# Substitutions in a nanobody against a MaoC family dehydratase domain

The site on this actinomycete MaoC family dehydratase N-terminal domain-containing protein posed a mixed chemical problem. Its helical surface set hydrophobic side chains among charged and polar ones, and beside it a loop and a strand exposed backbone groups. A binder had to cover the greasy parts without stranding polar groups away from water.

Target sequence: MIEEGMSFSPAEAYEVTDAEVRAFSEVLGQPVGEFAPPTFVNAVLEPAVRLLINSGVFDSVPAAVHSSESVTYSRLLKVGDLVRTRLDVTGVRQRSSVTQFDTLGVLTAEDGTEIARVKSTLAYETSEAAE

Starting nanobody (VHH): QVQLQESGGGLVQPGGSLRLSCAASGSTSSLFLMGWYRQTPGNQRELVATISSGGSTDYADSLKGRFTISRENAENTVYLQMNSLKPEDTAIYYCKYVLALGPLSFLFYWGQGTQVTVSS

All structures and outcomes here were computed, and none came from an experiment. Numbering runs sequentially along each chain, without an antibody scheme.

1. Ser52→Trp, in CDR2, was predicted to weaken binding relative to the starting design. Serine had only grazed target Arg50, whereas the indole lay against Arg50, Ile53 and Asn54. Binder Ser56 gained a hydrogen bond, but Thr50 lost its bond to target Asn54, and binder Phe32 and Val98 lost packing, suggesting that the ring displaced its neighbors.

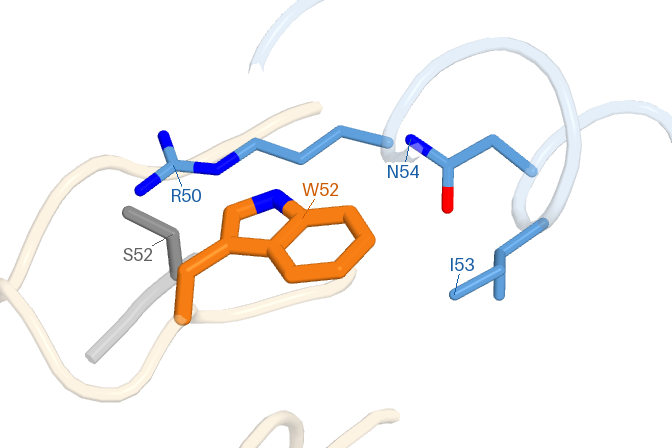
Ser52→Trp, with the old side chain in gray, the new one in orange, and target Arg50, Ile53 and Asn54 in blue. In every panel, a dashed line is a polar contact in that particular model; only those that persist from model to model count as bonds in the text.

2. Leu107→Tyr, in CDR3, was predicted to strengthen binding and gave the new running best. Leucine had skimmed target Pro62 and Ala63, while tyrosine settled against Ala63. A flat ring can cover such a small side chain well, which may have outweighed the loss of binder Trp110's hydrogen bond to the target Asp59 backbone.

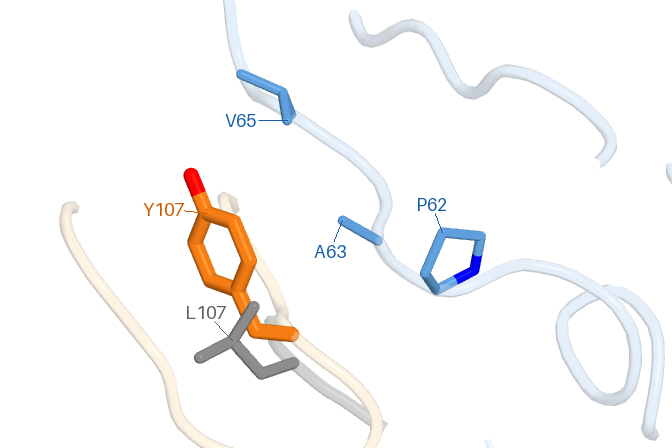
Leu107→Tyr beside target Pro62, Ala63 and Val65.

3. Phe106→Leu, in CDR3, was computed to be strongly unfavorable. Phenylalanine had rested on target Val49 and Ile53 while its backbone hydrogen-bonded to that of Ala64. Leucine met target Ile53 and Phe58 and paired with Val65 instead, and binder Ser105's bond moved from target His66 to Ser67. The loop appeared to have slipped along the strand without its aromatic anchor.

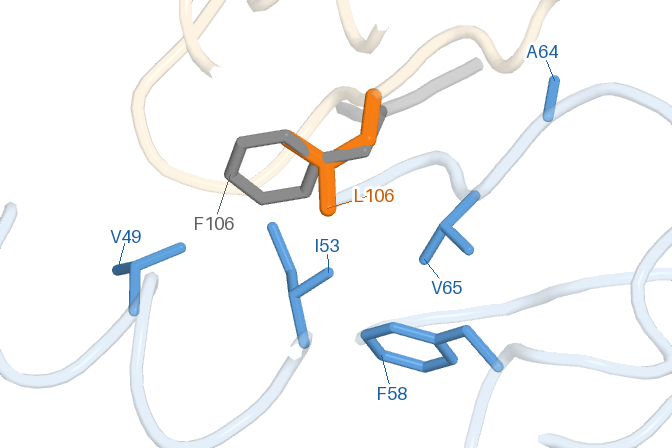
Phe106→Leu among target Val49, Ile53, Phe58, Ala64 and Val65.

4. Leu104→Arg, in CDR3, left predicted binding about the same and was not kept. Arginine preserved the contact with target His66 and added a hydrogen bond to Asn42 and a salt bridge to Glu69. The cost of desolvating and ordering a long, charged side chain may have canceled those gains.

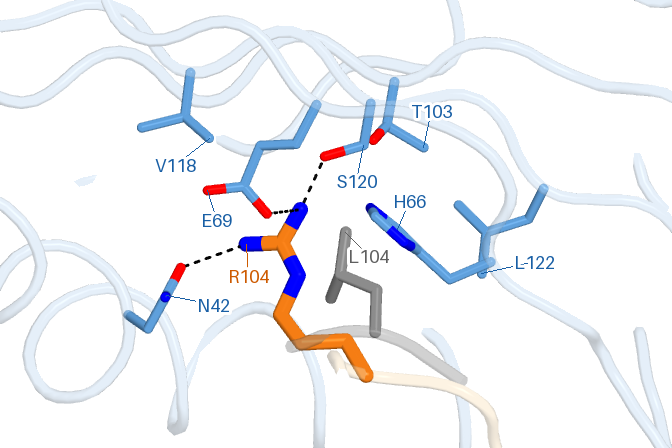
Leu104→Arg with nearby target residues, including Asn42, His66 and Glu69.

5. Pro103→Ile, in CDR3, was computed to be roughly neutral, so proline stayed. It had made only glancing contact with target His66 and Glu69, while isoleucine leaned on His66 and hydrogen-bonded to it through the backbone. The contacts did not explain why this brought no benefit.

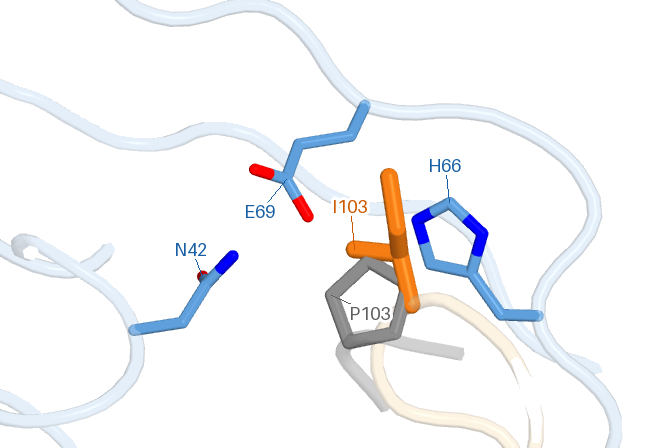
Pro103→Ile near target Asn42, His66 and Glu69.

6. Leu104→Phe was predicted to boost binding and joined Tyr107 in the running best. The side chain's contact shifted from target His66 to Asn42. A broad, uncharged ring may have filled this space better than leucine or arginine, although the exchange of partners alone did not account for the gain.

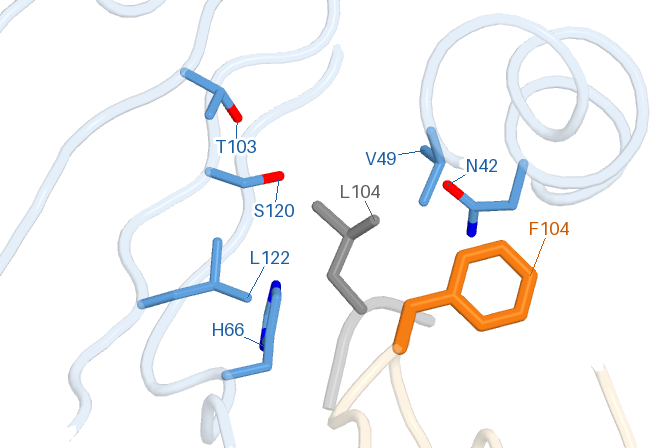
Leu104→Phe with surrounding target residues, including Asn42, Val49 and His66.

7. Phe32→Ile, in CDR1, was heavily disfavored by the calculation. The ring had spanned target Glu46, Val49, Arg50 and Ile53 along the helix. The isoleucine design could not be placed reliably, so its contacts were unknown, but a shorter, branched side chain probably could not cover that stretch.

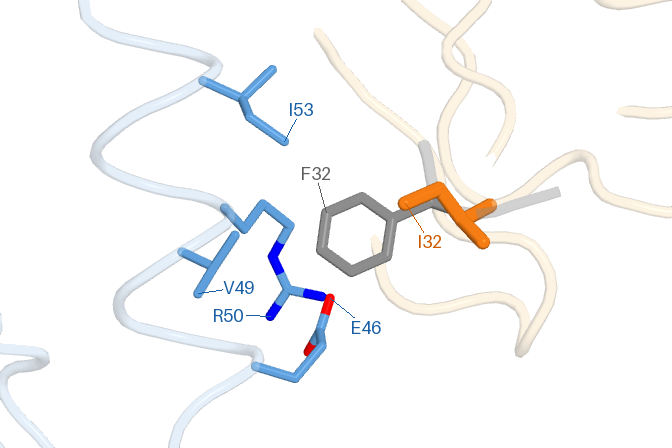
The Phe32→Ile site with target Glu46, Val49, Arg50 and Ile53.

8. Pro103→Phe made little difference to predicted binding and was set aside. Like isoleucine, phenylalanine turned a faint contact with target His66 into packing and a hydrogen bond from its own backbone. Closer engagement of His66 from this position seemed to be worth little.

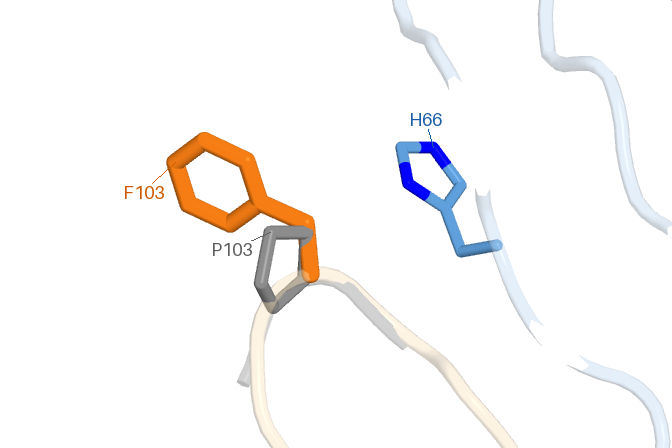
Pro103→Phe next to target His66.

9. With Phe106→Trp, the design was predicted to bind more weakly. Tryptophan retained the contacts with target Val49, Ile53 and Leu122 and the backbone bond to Ala64, and also reached Leu52 and Phe58. The wider contact did not help, perhaps because the indole was too large to sit comfortably.

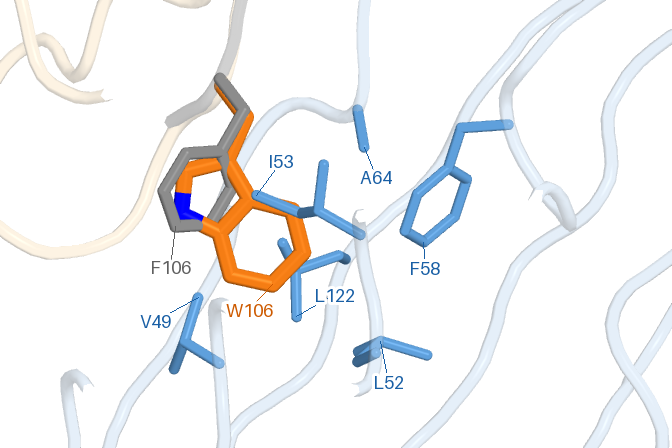
Phe106→Trp among target Val49, Leu52, Ile53, Phe58, Ala64 and Leu122.

10. Tyr107→His was predicted to diminish binding. Both rings lay against target Ala63, and binder Phe104 picked up contact with target His66, so no lost contact explained the result. The smaller, more polar imidazole may have covered the alanine less effectively.

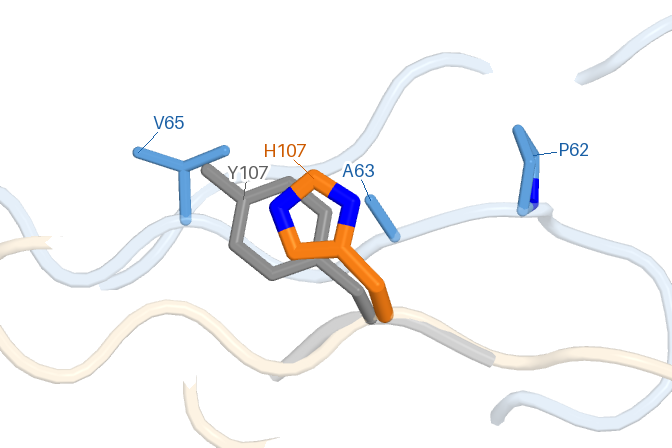
Tyr107→His beside target Pro62, Ala63 and Val65.

11. Tyr107→Met was computed to be unfavorable. Methionine still met target Ala63, and binder Trp110 even regained its bond to the target Asp59 backbone. Taken with leucine and histidine, this suggested that the position preferred a large, rigid ring and that hydrophobicity alone was insufficient.

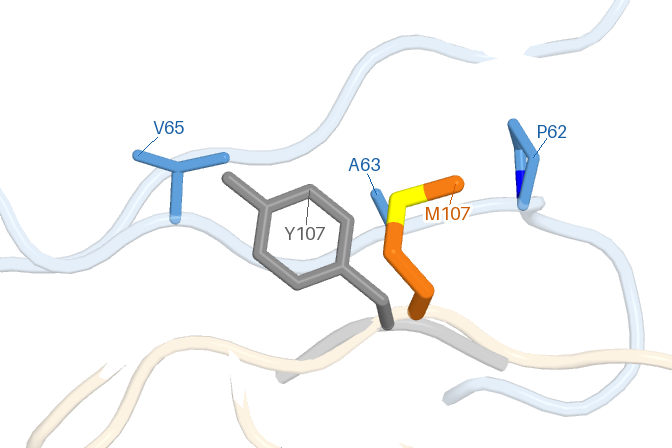
Tyr107→Met beside target Pro62, Ala63 and Val65.

12. Phe106→Ile was predicted to weaken binding greatly. Phenylalanine had joined packing against target Val49, Ile53 and Leu122 to backbone pairing with Ala64, and no trustworthy arrangement emerged for its replacement. As with leucine, an aliphatic side chain seemed unable to stand in for the ring.

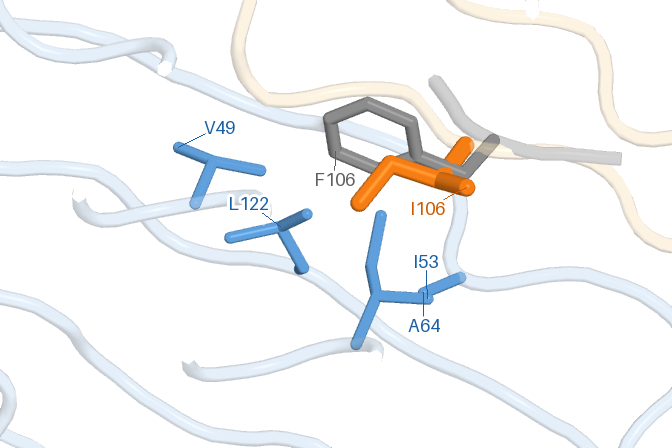
The Phe106→Ile site with target Val49, Ile53, Ala64 and Leu122.

13. Ser52→Ala left computed binding essentially unchanged, and serine was retained. Alanine sat more fully against target Arg50 without disturbing other contacts. Given the tryptophan result, small size appeared to matter more here than the hydroxyl.

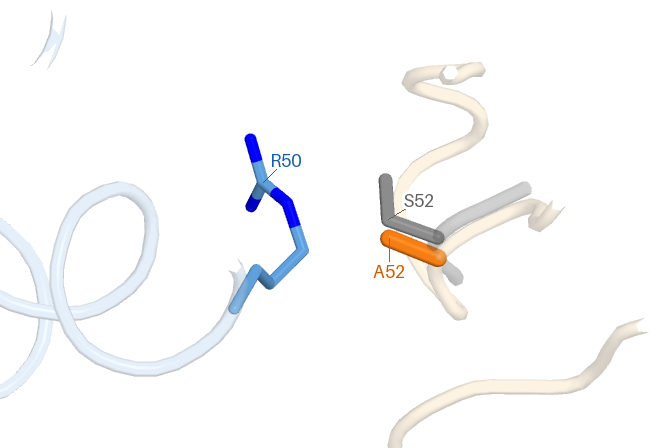
Ser52→Ala next to target Arg50.

14. Phe104→Gly was disfavored by the calculation. The ring's contact with target Asn42 disappeared, and glycine only brushed His66 and Leu122. Removing the side chain probably left surface uncovered and may also have loosened the loop.

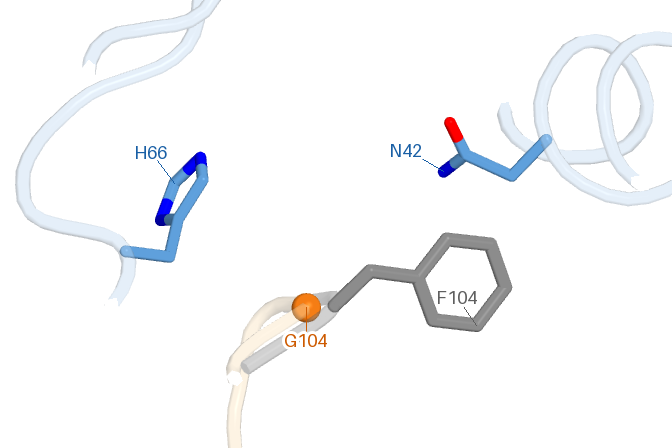
Phe104→Gly near target Asn42 and His66.

15. Leu33→Glu, in CDR1, was predicted to diminish binding. Leucine had rested against target Arg50, while glutamate formed a salt bridge with it and a hydrogen bond to Asn54. However, binder Asp58 and Thr50 lost their own bonds to those same residues, and binder Phe32 came off target Val49. The carboxylate seemed to compete for partners that were already satisfied.

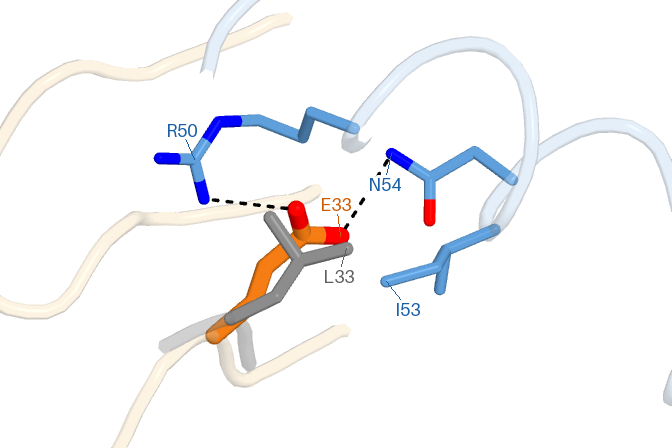
Leu33→Glu with target Arg50, Ile53 and Asn54.

16. With Asp58→Phe, in CDR2, the design was predicted to bind more tightly and became the running best. A salt bridge to target Arg50 gave way to ring packing against Leu51 and Asn54. Binder Leu33 also gained contact with target Ile53, and binder Phe104 with target His66 and Glu69. Burying more of the helix was plausibly worth more than the ion pair.

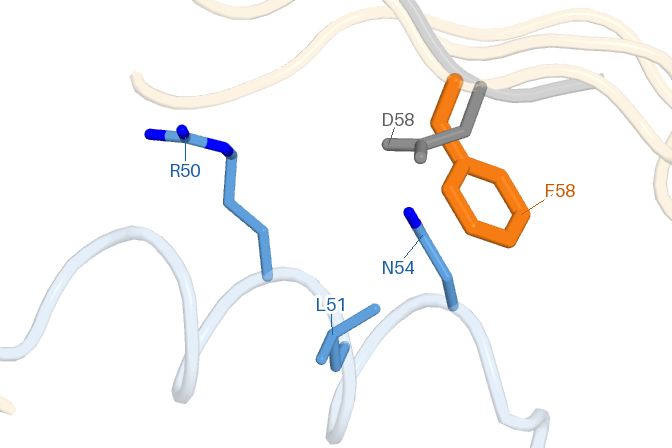
Asp58→Phe with target Arg50, Leu51 and Asn54.

17. Phe106→Ile, now in the design carrying binder Phe58, was again computed to be highly unfavorable. The ring had contacted target Val49 and Ile53, with its backbone bonded to Ala64, while the variant gave no dependable model. The added CDR2 packing apparently could not compensate.

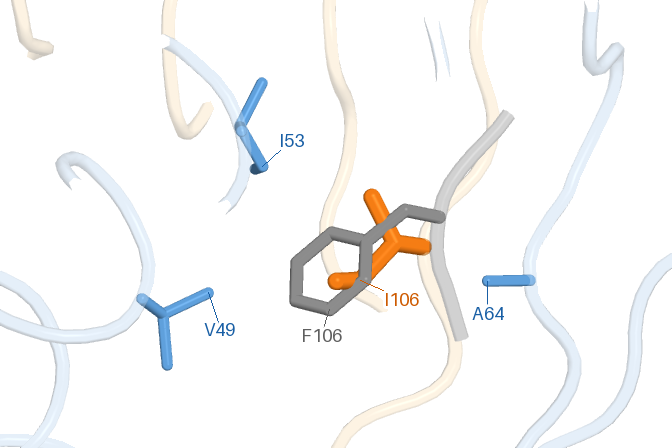
The Phe106→Ile site with target Val49, Ile53 and Ala64.

18. Thr50→Asp, in CDR2, was predicted to weaken binding. Threonine had both nestled against and hydrogen-bonded to target Asn54. Aspartate kept the bond and added a salt bridge and a backbone hydrogen bond to target Arg50, which binder Ser56 also engaged. Yet binder Phe32 and Ser52 lost their packing against that arginine, and binder Phe58 left target Leu51. The new polar network seemed to cost more in packing than it returned.

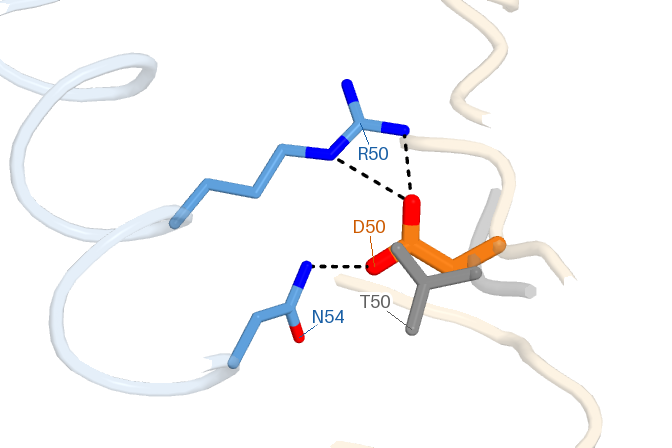
Thr50→Asp with target Arg50 and Asn54.

The best design overall was design 16, which carried Leu107→Tyr, Leu104→Phe and Asp58→Phe. It was predicted to bind far more tightly than the starting nanobody, and its interface was modeled with confidence.

Final sequence: QVQLQESGGGLVQPGGSLRLSCAASGSTSSLFLMGWYRQTPGNQRELVATISSGGSTFYADSLKGRFTISRENAENTVYLQMNSLKPEDTAIYYCKYVLALGPFSFYFYWGQGTQVTVSS

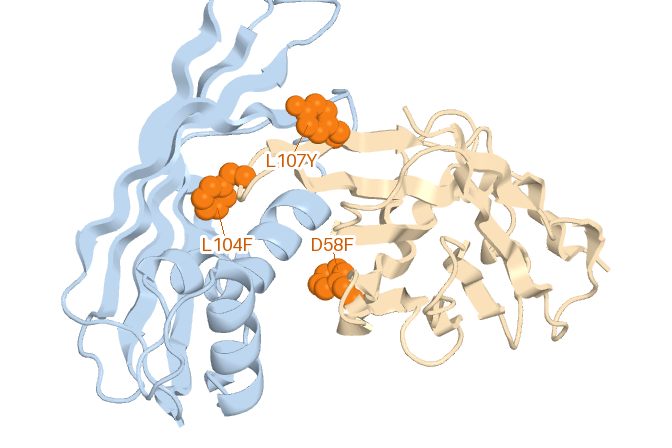
The final complex, with the target in pale blue, the binder in pale orange and the substituted side chains as orange spheres.

The predictions favored a binder that laid aromatic rings over the target's helical face while CDR3 paired with the neighboring backbone. Binder Phe32 and Phe106, both covering target Val49 and Ile53, were the most sensitive positions tested. Isoleucine was strongly disfavored at either, and neither leucine nor tryptophan matched phenylalanine at 106. Binder Ser105, Phe106 and Phe108 hydrogen-bonded to the backbone of target His66, Ala64 and Pro62, respectively, and binder Lys96 formed a salt bridge with target Asp59, although of these binder positions only 106 was varied.

Around that core, the calculations preferred phenylalanine at binder positions 58 and 104, tyrosine at 107 and a small residue at 52, while 103 was indifferent to the replacements tried. They favored keeping binder Leu33 and Thr50 over placing carboxylates near target Arg50. Above all, they argued against removing the core rings, crowding position 52, or giving up established packing for an extra salt bridge.